Client: The target is a plasmid stabilization protein from Hyphomicrobiales.

Target sequence: MPARVLFSGAARNDLNDIFDWIAAHAGPDRAIAYVRRIERQCLDLQSFPERGTRRDDVRPGLRTIGFERRVTIAFTVRDGAVVVLRILYAGRSLDQAFL

Starting minibinder: MLSKYIDEIDRLIDRFGLIDETYEDVSDFLYLIRAAIRNGDLERLLRYARERFIPAQEALRRAGEDEAADEISELYRAVVRELRELMRQ

A model of the two together, with the target as the first chain:
């Protein structure tokens, strides 16, 4: 049975905001496609949960992975599950996201 | 006001939006409806949401999620009704 991937409320809000922005500026088909690719990348973390860059300097246990050079996925591993904590678009500050 | 539905939509996205491929049409529908409400582009975005409504309903019912299927039906009808009322003014 594969490990679960869970999303924090903040990560949900981040993804909703990304969708809203792309739908308004590039159209709904591109927003749908982009959000699906982000979701798939997040789900793939369950297969390789120890990938990415350790950012214990920001929060103990924090890891980040880049996606398409515009998105940073911030996550941790708890009790065999990947917990996606933030999904930061367009160079948003990781340090400020965890204040 | 349509903004009152945002909390319900967010709860549904939390439950179905990133679980697996089974709910892709549900996820697409919910994101499109949410964006339509927030951006005020109701007419355009609702056309895209309409395309996902039946497949989303069928996916939920196939999975035994009849309550959720009823919830998205009621949500969709409420949003469409409000759009029609706004367009008559």
């Amino acid at each position: 049975m594969p490990a679960r991937v869970l999303f924090s409320g903040a990560a949900r809000n981040d993804l909703n905001d990304i969708f809203d922005w792309i739908a308004a500026h590039a159209g709904p088909d591109r927003a749908i496609a982009y959000v699906r690719r982000i979701e798939r990348q997040c789900l793939d973390l369950q297969s390789f949960p120890e990938r990415g860059t350790r950012r214990d300097d920001v929060r103990p246990g924090l890891r980040t992975i880049g996606f398409e050079r515009r998105v940073t996925i911030a996550f941790t591993v708890r009790d065999g599950a990947v917990v996606v904590l933030r999904i930061l678009y367009a160079g948003r500050s990781l340090d400020q996201a965890f204040l | 006001m349509l903004s009152k539905y945002i909390d319900e939509i967010d709860r549904l996205i939390d439950r179905f939006g990133l679980i697996d491929e089974t709910y892709e049409d549900v996820s697409d529908f919910l994101y499109l409806i949410r964006a339509a409400i927030r951006n005020g582009d109701l007419e355009r975005l609702l056309r895209y949401a309409r395309e996902r409504f039946i497949p989303a309903q069928e996916a939920l019912r196939r999975a035994g999620e009849d309550e959720a299927a009823d919830e998205i039906s009621e949500l969709y009808r409420a949003v469409v009704r409000e759009l029609r009322e706004l367009m008559r003014q």

Consultant: All structures and binding effects here are computed estimates, and only experiments could confirm them.

Client: What happens with R to T at position 38 of the binder?

Consultant: Predicted affinity stays about the same. R38, in the binder's second helix, forms a salt bridge with target D20, and threonine replaces it with a hydrogen bond to the same residue. Some contacts shift elsewhere, but a polar partner for that aspartate seems sufficient. The starting design remains the template, the best design so far, on which each new variant is built.

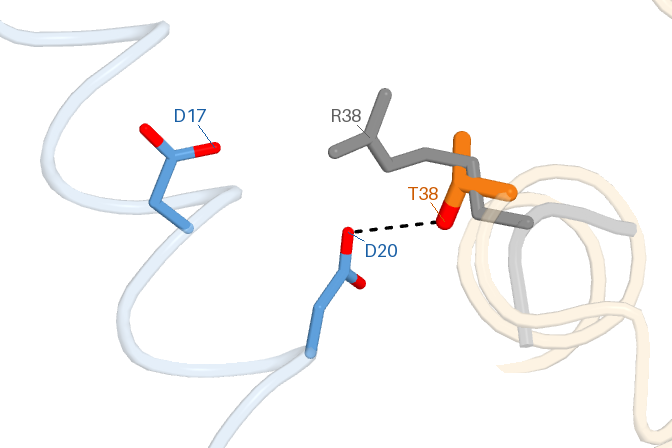
R to T at position 38 is shown with target D17 and D20, with the old side chain gray, the new one orange and target residues blue. In every panel, a dashed line is a polar contact in that particular model; the description keeps to bonds found in a majority of the models.

Client: And L to A at position 32?

Consultant: Computed binding goes down sharply. Binder L32, also in the second helix, rests against target I32, and with alanine the complex can no longer be modelled reliably. Trimming the side chain to a methyl group probably leaves a gap in the hydrophobic contact. The template keeps leucine.

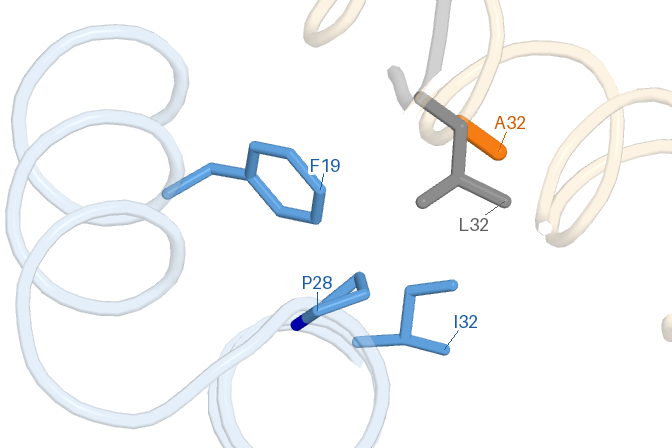
L to A at position 32 appears with target F19, P28 and I32.

Client: What about R to V at position 52, in the third helix?

Consultant: This is predicted to diminish binding greatly. Binder R52 only grazes target D29 and I32, and the valine variant has no dependable binding arrangement. Such light contacts hardly explain the drop, though the loss of a positive charge near the aspartate, or valine's poor fit in a helix, might contribute. Arginine stays.

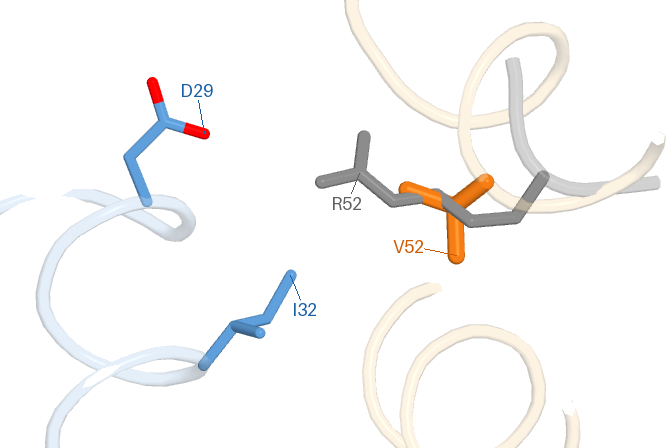
Target D29 and I32 accompany R to V at position 52.

Client: How does A to K at position 35 fare?

Consultant: The modelled interaction gets much weaker. Binder A35 lies against the ring of target F19, and with lysine the binder's placement becomes uncertain. Alanine lets a helix approach a surface closely, so I infer that there is too little room for a long, charged side chain. The substitution is dropped.

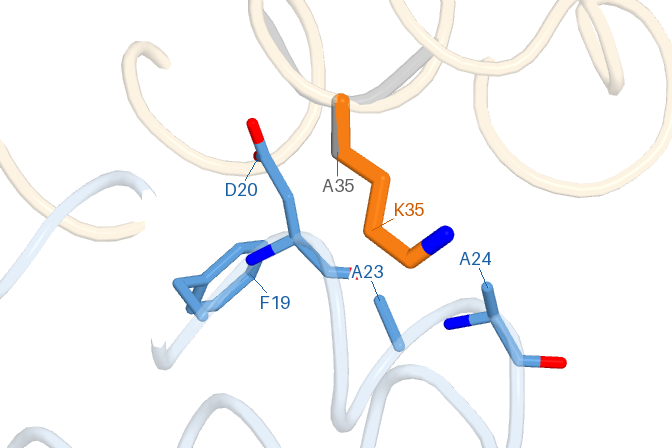
A to K at position 35 is shown with the variant laid onto the template's pose, beside target F19, D20, A23 and A24.

Client: What does R to L at position 38 do?

Consultant: Predicted affinity decreases. The salt bridge to target D20 is no longer possible, and no convincing complex emerges. Arginine and threonine can both donate a hydrogen bond to that carboxylate, whereas leucine's side chain cannot, which suggests that polarity matters here more than charge. The template retains R38.

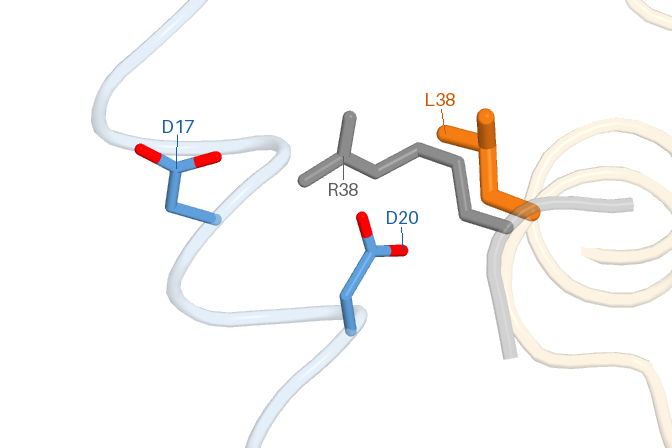
R to L at position 38 is drawn with target D17 and D20.

Client: And L to M at position 18?

Consultant: Computed binding is essentially unchanged. From the loop after the binder's first helix, L18 touches target F7, R12, L15 and E39. Methionine keeps only the F7 contact, while other contacts come and go elsewhere. A hydrophobic side chain against that aromatic ring may be what counts most. With no clear gain, leucine stays.

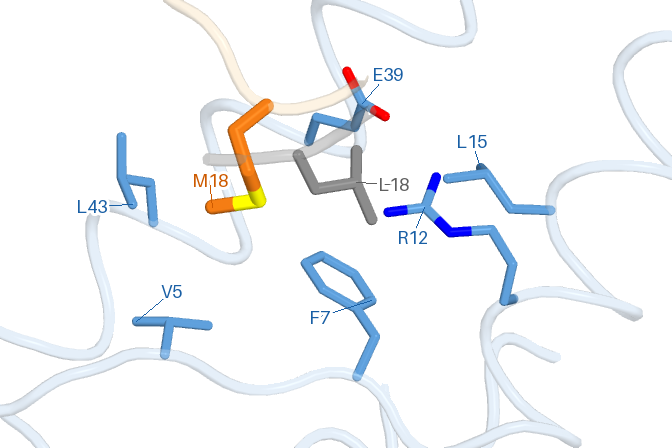
L to M at position 18 appears with target V5, F7, R12, L15, E39 and L43.

Client: What is the effect of Y to E at position 48?

Consultant: It is predicted to diminish binding. Y48, in the binder's third helix, leans on target P28 and D29, while the glutamate variant cannot be placed with confidence. Aromatic rings sit well against proline, and glutamate gives up that surface while probably bringing a negative charge close to the aspartate. Tyrosine is kept.

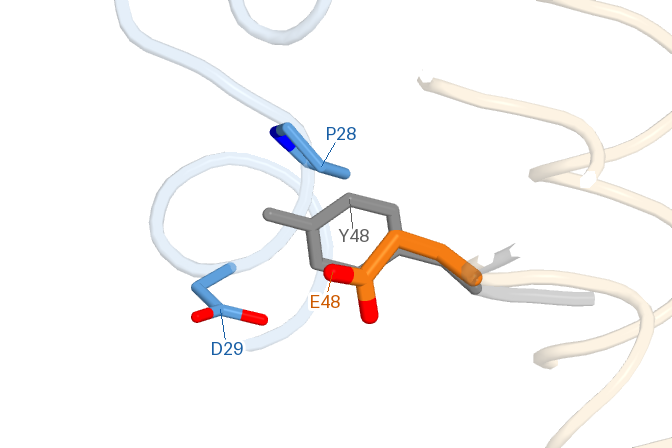
Y to E at position 48 is shown beside target P28 and D29.

Client: How about L to E at position 18?

Consultant: The modelled interaction gets weaker. Leucine's contacts with target F7, R12, L15 and E39 give way to an uncertain binding arrangement. Unlike leucine or methionine, glutamate would put a charge against hydrophobic side chains and near target E39, a cost that nearby R12 apparently cannot offset. The template is unchanged.

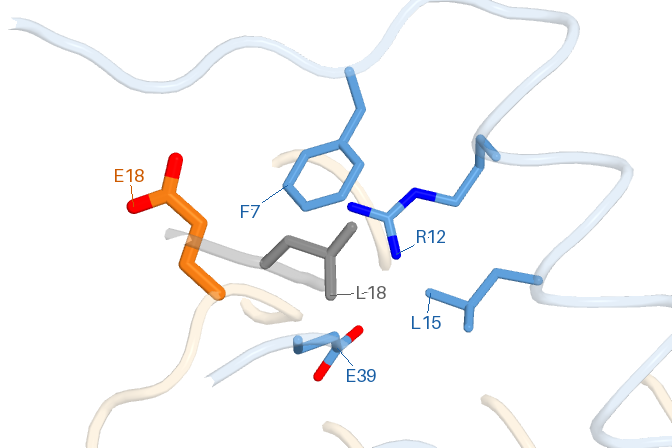
Target F7, R12, L15 and E39 are drawn with L to E at position 18.

Client: What comes of I to L at position 19, in the same loop?

Consultant: Predicted affinity increases. Both side chains only brush target L43. Elsewhere, binder D28 gains a contact with target I32 and binder Y31 a hydrogen bond to target E39, while some contacts with target R12 and L15 disappear. Similar shifts also occur in the variants with no net effect, so the contacts don't explain the gain. Leucine may simply suit the loop's shape better. This variant becomes the template.

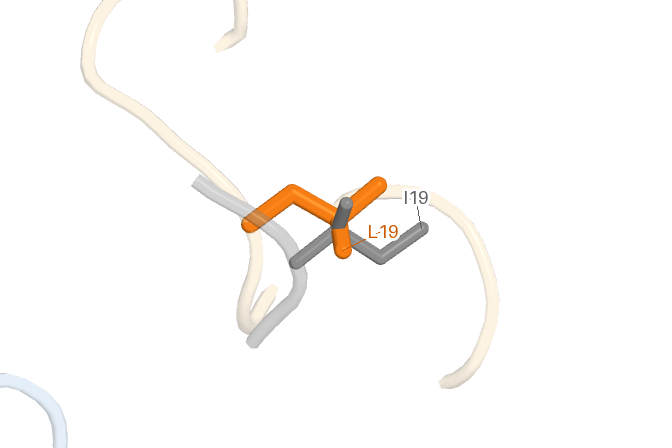
I to L at position 19 is shown, with no target residue close enough to be drawn.

Client: On that template, what does R to Q at position 44 do?

Consultant: Computed binding goes down. In this template R44, from the binder's third helix, hydrogen bonds to the backbone of target A23. Glutamine rests against target P28 instead, and the hydrogen bond from binder Y31 to target E39 is also lost. Despite new contacts from binder L19 and E24, the shorter side chain seems a poor replacement for arginine's reach. R44 stays.

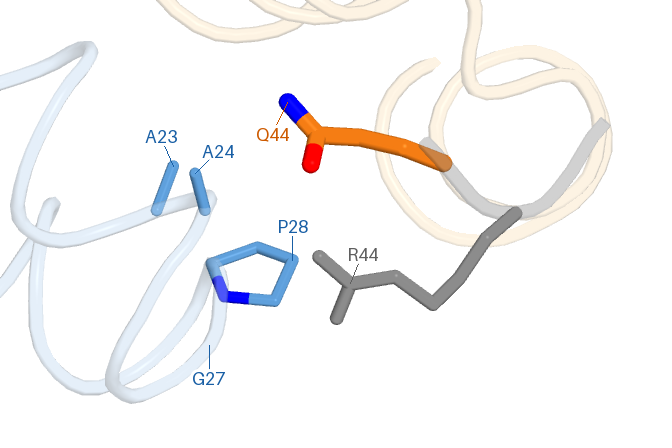
R to Q at position 44 appears with target A23, A24, G27 and P28.

Client: And L to F at position 32?

Consultant: Predicted affinity decreases steeply. Binder L32 now nestles against both target F19 and I32, and phenylalanine leaves no trustworthy model of the complex. Since alanine also fares badly, the space appears to be sized for leucine, with a methyl group too small and a rigid ring too bulky. Leucine is retained.

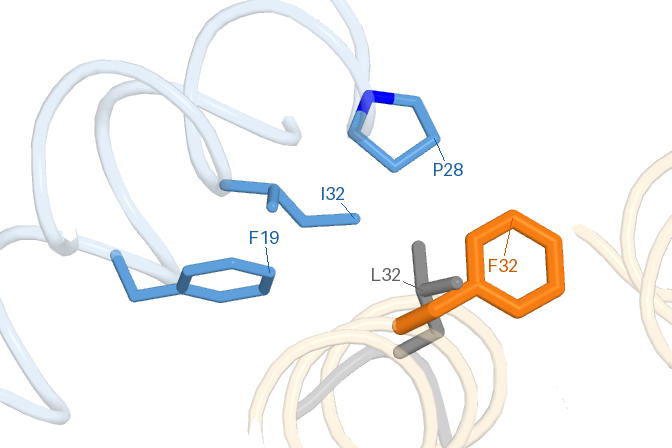
L to F at position 32 is drawn with target F19, P28 and I32.

Client: What happens with Y to I at position 31?

Consultant: The modelled interaction gets far weaker. Y31, in the binder's second helix, lies against target F19 and V35 and hydrogen bonds to target E39. With isoleucine the binder finds no reliable placement. A short, branched side chain probably cannot cover the surface that the flat ring does. The template keeps tyrosine.

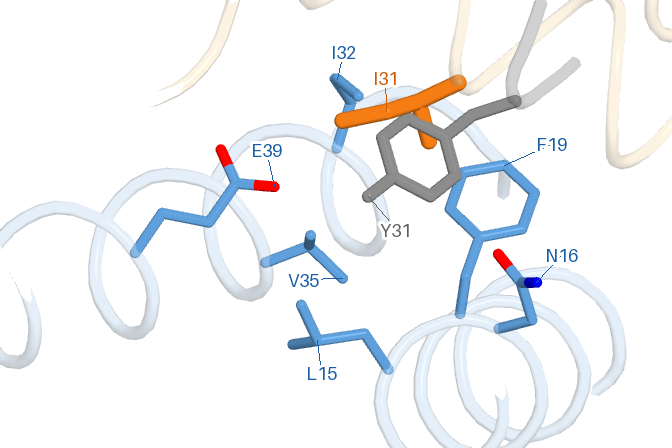
Y to I at position 31 is shown with target L15, N16, F19, I32, V35 and E39.

Client: How does R to P at position 34 turn out?

Consultant: It is predicted to diminish binding severely. Binder R34 runs alongside target N16 and forms a salt bridge with target D20, and the proline variant yields no credible complex. Proline cannot make that salt bridge and lacks the backbone NH that a helix needs, so it may also distort the second helix. The substitution is discarded.

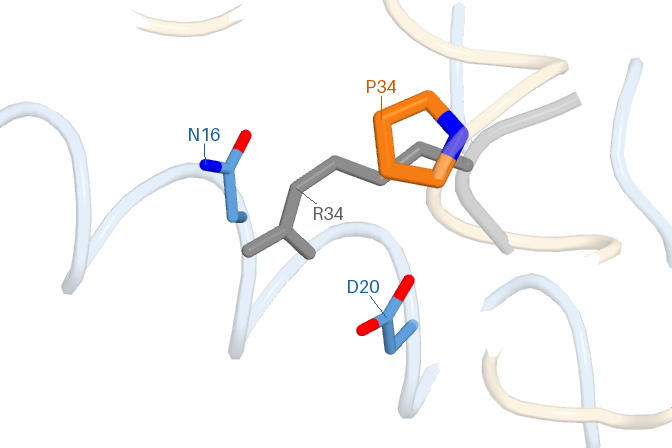
Target N16 and D20 appear beside R to P at position 34.

Client: What about Y to F at position 31?

Consultant: Computed binding goes up substantially. Removing the hydroxyl costs the hydrogen bond to target E39, but the ring keeps its contacts with target F19 and V35 and adds L15 and N16. Binder D10 also gains a salt bridge with target R12, and binder L18 touches that arginine again. Taken with the isoleucine result, this suggests that the site wants an aromatic ring, which settles in better without a polar tip. This is the new template, carrying L19 and F31.

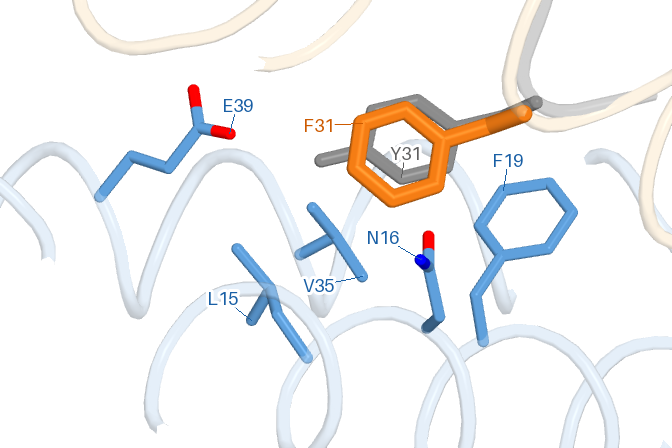
Y to F at position 31 is drawn with target L15, N16, F19, V35 and E39.

Client: With that template, what does L to E at position 18 do?

Consultant: Predicted affinity decreases markedly. Here binder L18 contacts target F7 and R12, and glutamate again leaves the complex poorly defined. Seeing a loss on both templates supports the idea that this patch needs a hydrophobic partner. Leucine stays.

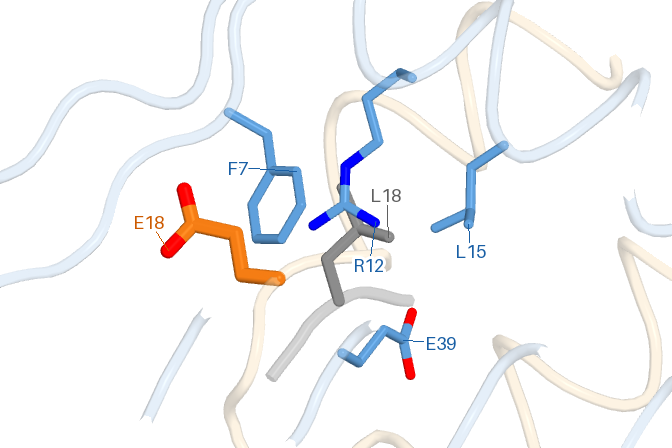
L to E at position 18 appears with target F7, R12, L15 and E39.

Client: And R to Y at position 44?

Consultant: The modelled interaction gets much weaker. Tyrosine lies against target A23 and P28 but lacks arginine's hydrogen bond to the A23 backbone. Binder A35 and N39 also lose their contacts with target D20, and binder L45 loses target P28, so the ring may be displacing its neighbours. Glutamine and tyrosine both give up the backbone bond, which points to its value. The template keeps R44.

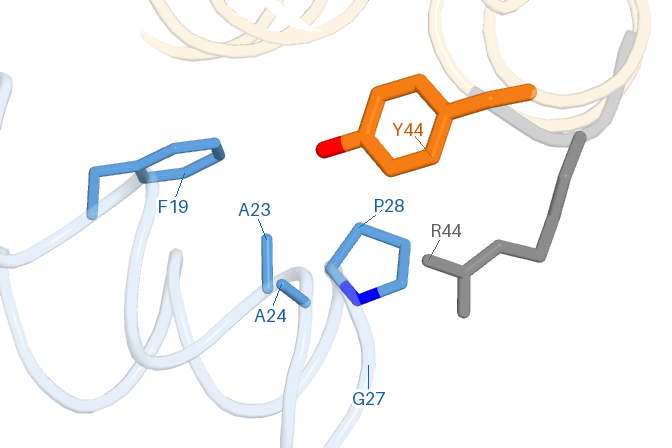
R to Y at position 44 is shown with target F19, A23, A24, G27 and P28.

Client: What is the result of D to E at position 25?

Consultant: Computed binding goes down. At this position in the binder's second helix, neither side chain makes a lasting contact with the target. The only contact change is a new one between binder D14 and target R12, which doesn't account for the loss. Aspartate is kept.

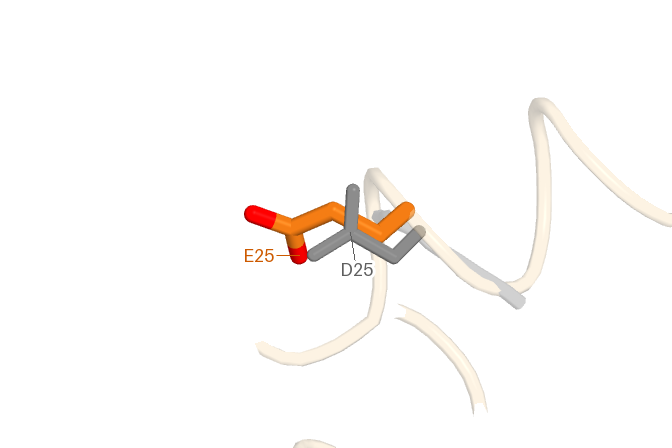
D to E at position 25 is shown without target residues, as none lies close enough.

Client: How about Y to R at position 48?

Consultant: This is predicted to diminish binding strongly. Arginine preserves tyrosine's contact with target P28 and even adds a salt bridge to target D29. Binder D14 gains a contact with target R12, but binder F31 loses its contact with target V35. Because both charges fare worse than tyrosine, I infer that the ring matters more than pairing with the aspartate, perhaps by helping to seat the binder. Y48 stays.

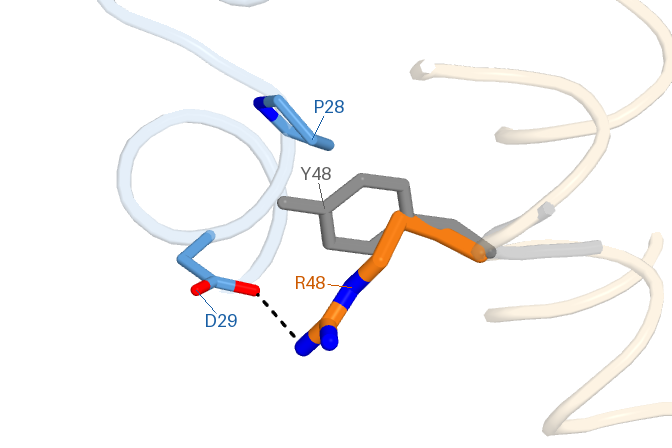
Y to R at position 48 is drawn beside target P28 and D29.

Client: What does D to T at position 20 of the binder do?

Consultant: Predicted affinity holds roughly level. This loop position has no persistent target contact with either side chain, and a new contact between binder D14 and target R12 makes no evident difference. The template stays as it is.

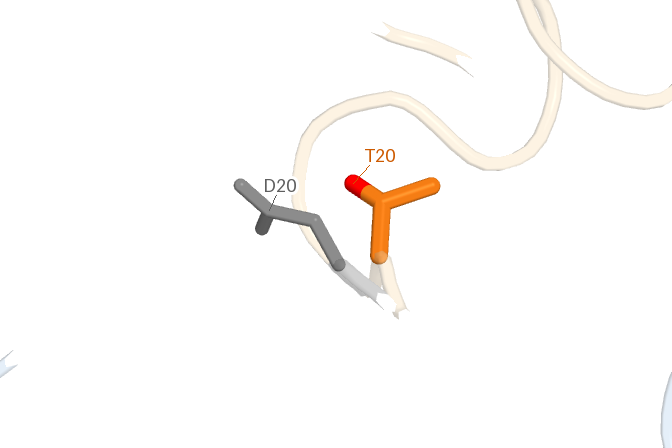
D to T at position 20 appears alone, with no target residue near enough to draw.

Client: Which design comes out best overall?

Consultant: It is the one combining I to L at position 19 with Y to F at position 31. Its predicted binding is far stronger than that of the starting design, and its interface is modelled with confidence.

Final sequence: MLSKYIDEIDRLIDRFGLLDETYEDVSDFLFLIRAAIRNGDLERLLRYARERFIPAQEALRRAGEDEAADEISELYRAVVRELRELMRQ

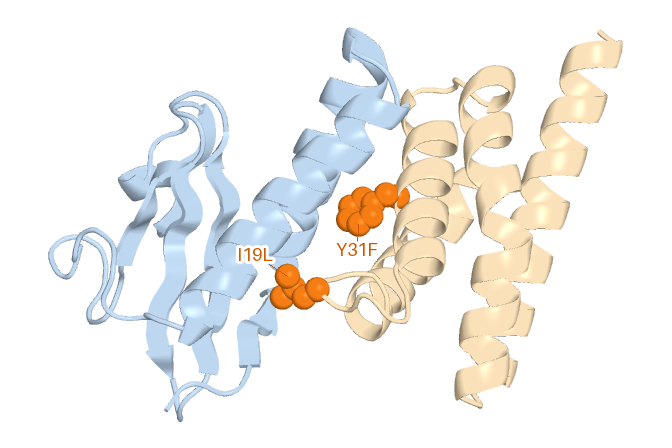
The whole final complex shows the target in pale blue and the binder in pale orange, with side chains that differ from the start as orange spheres.

Client: So what does this target want from a binder?

Consultant: The predictions favor a closely fitted hydrophobic centre on the binder's second helix. That means phenylalanine at position 31 against target L15, N16, F19 and V35, leucine at 32 against target F19 and I32, and a small alanine at 35 against target F19. In the loop, they favor leucine or methionine at 18 beside target F7, and leucine at 19, which in the final model meets target V5, F7 and E39.

Around that centre, they favor arginine at 34 and a hydrogen bond donor at 38 for target D20, arginine at 44 for the backbone of target A23, and tyrosine at 48 against target P28. Binder R52 and D25 are worth keeping, though the reasons are unclear. The final model also pairs binder D10 and D14 with target R12, and binder E24 and D28 with target R36, although no variant tests those positions.

The predictions argue against shrinking or enlarging position 32, crowding 35, putting a negative charge at 18 or proline at 34, making 38 hydrophobic, and giving up the rings at 31 and 48, even in exchange for a salt bridge at 48.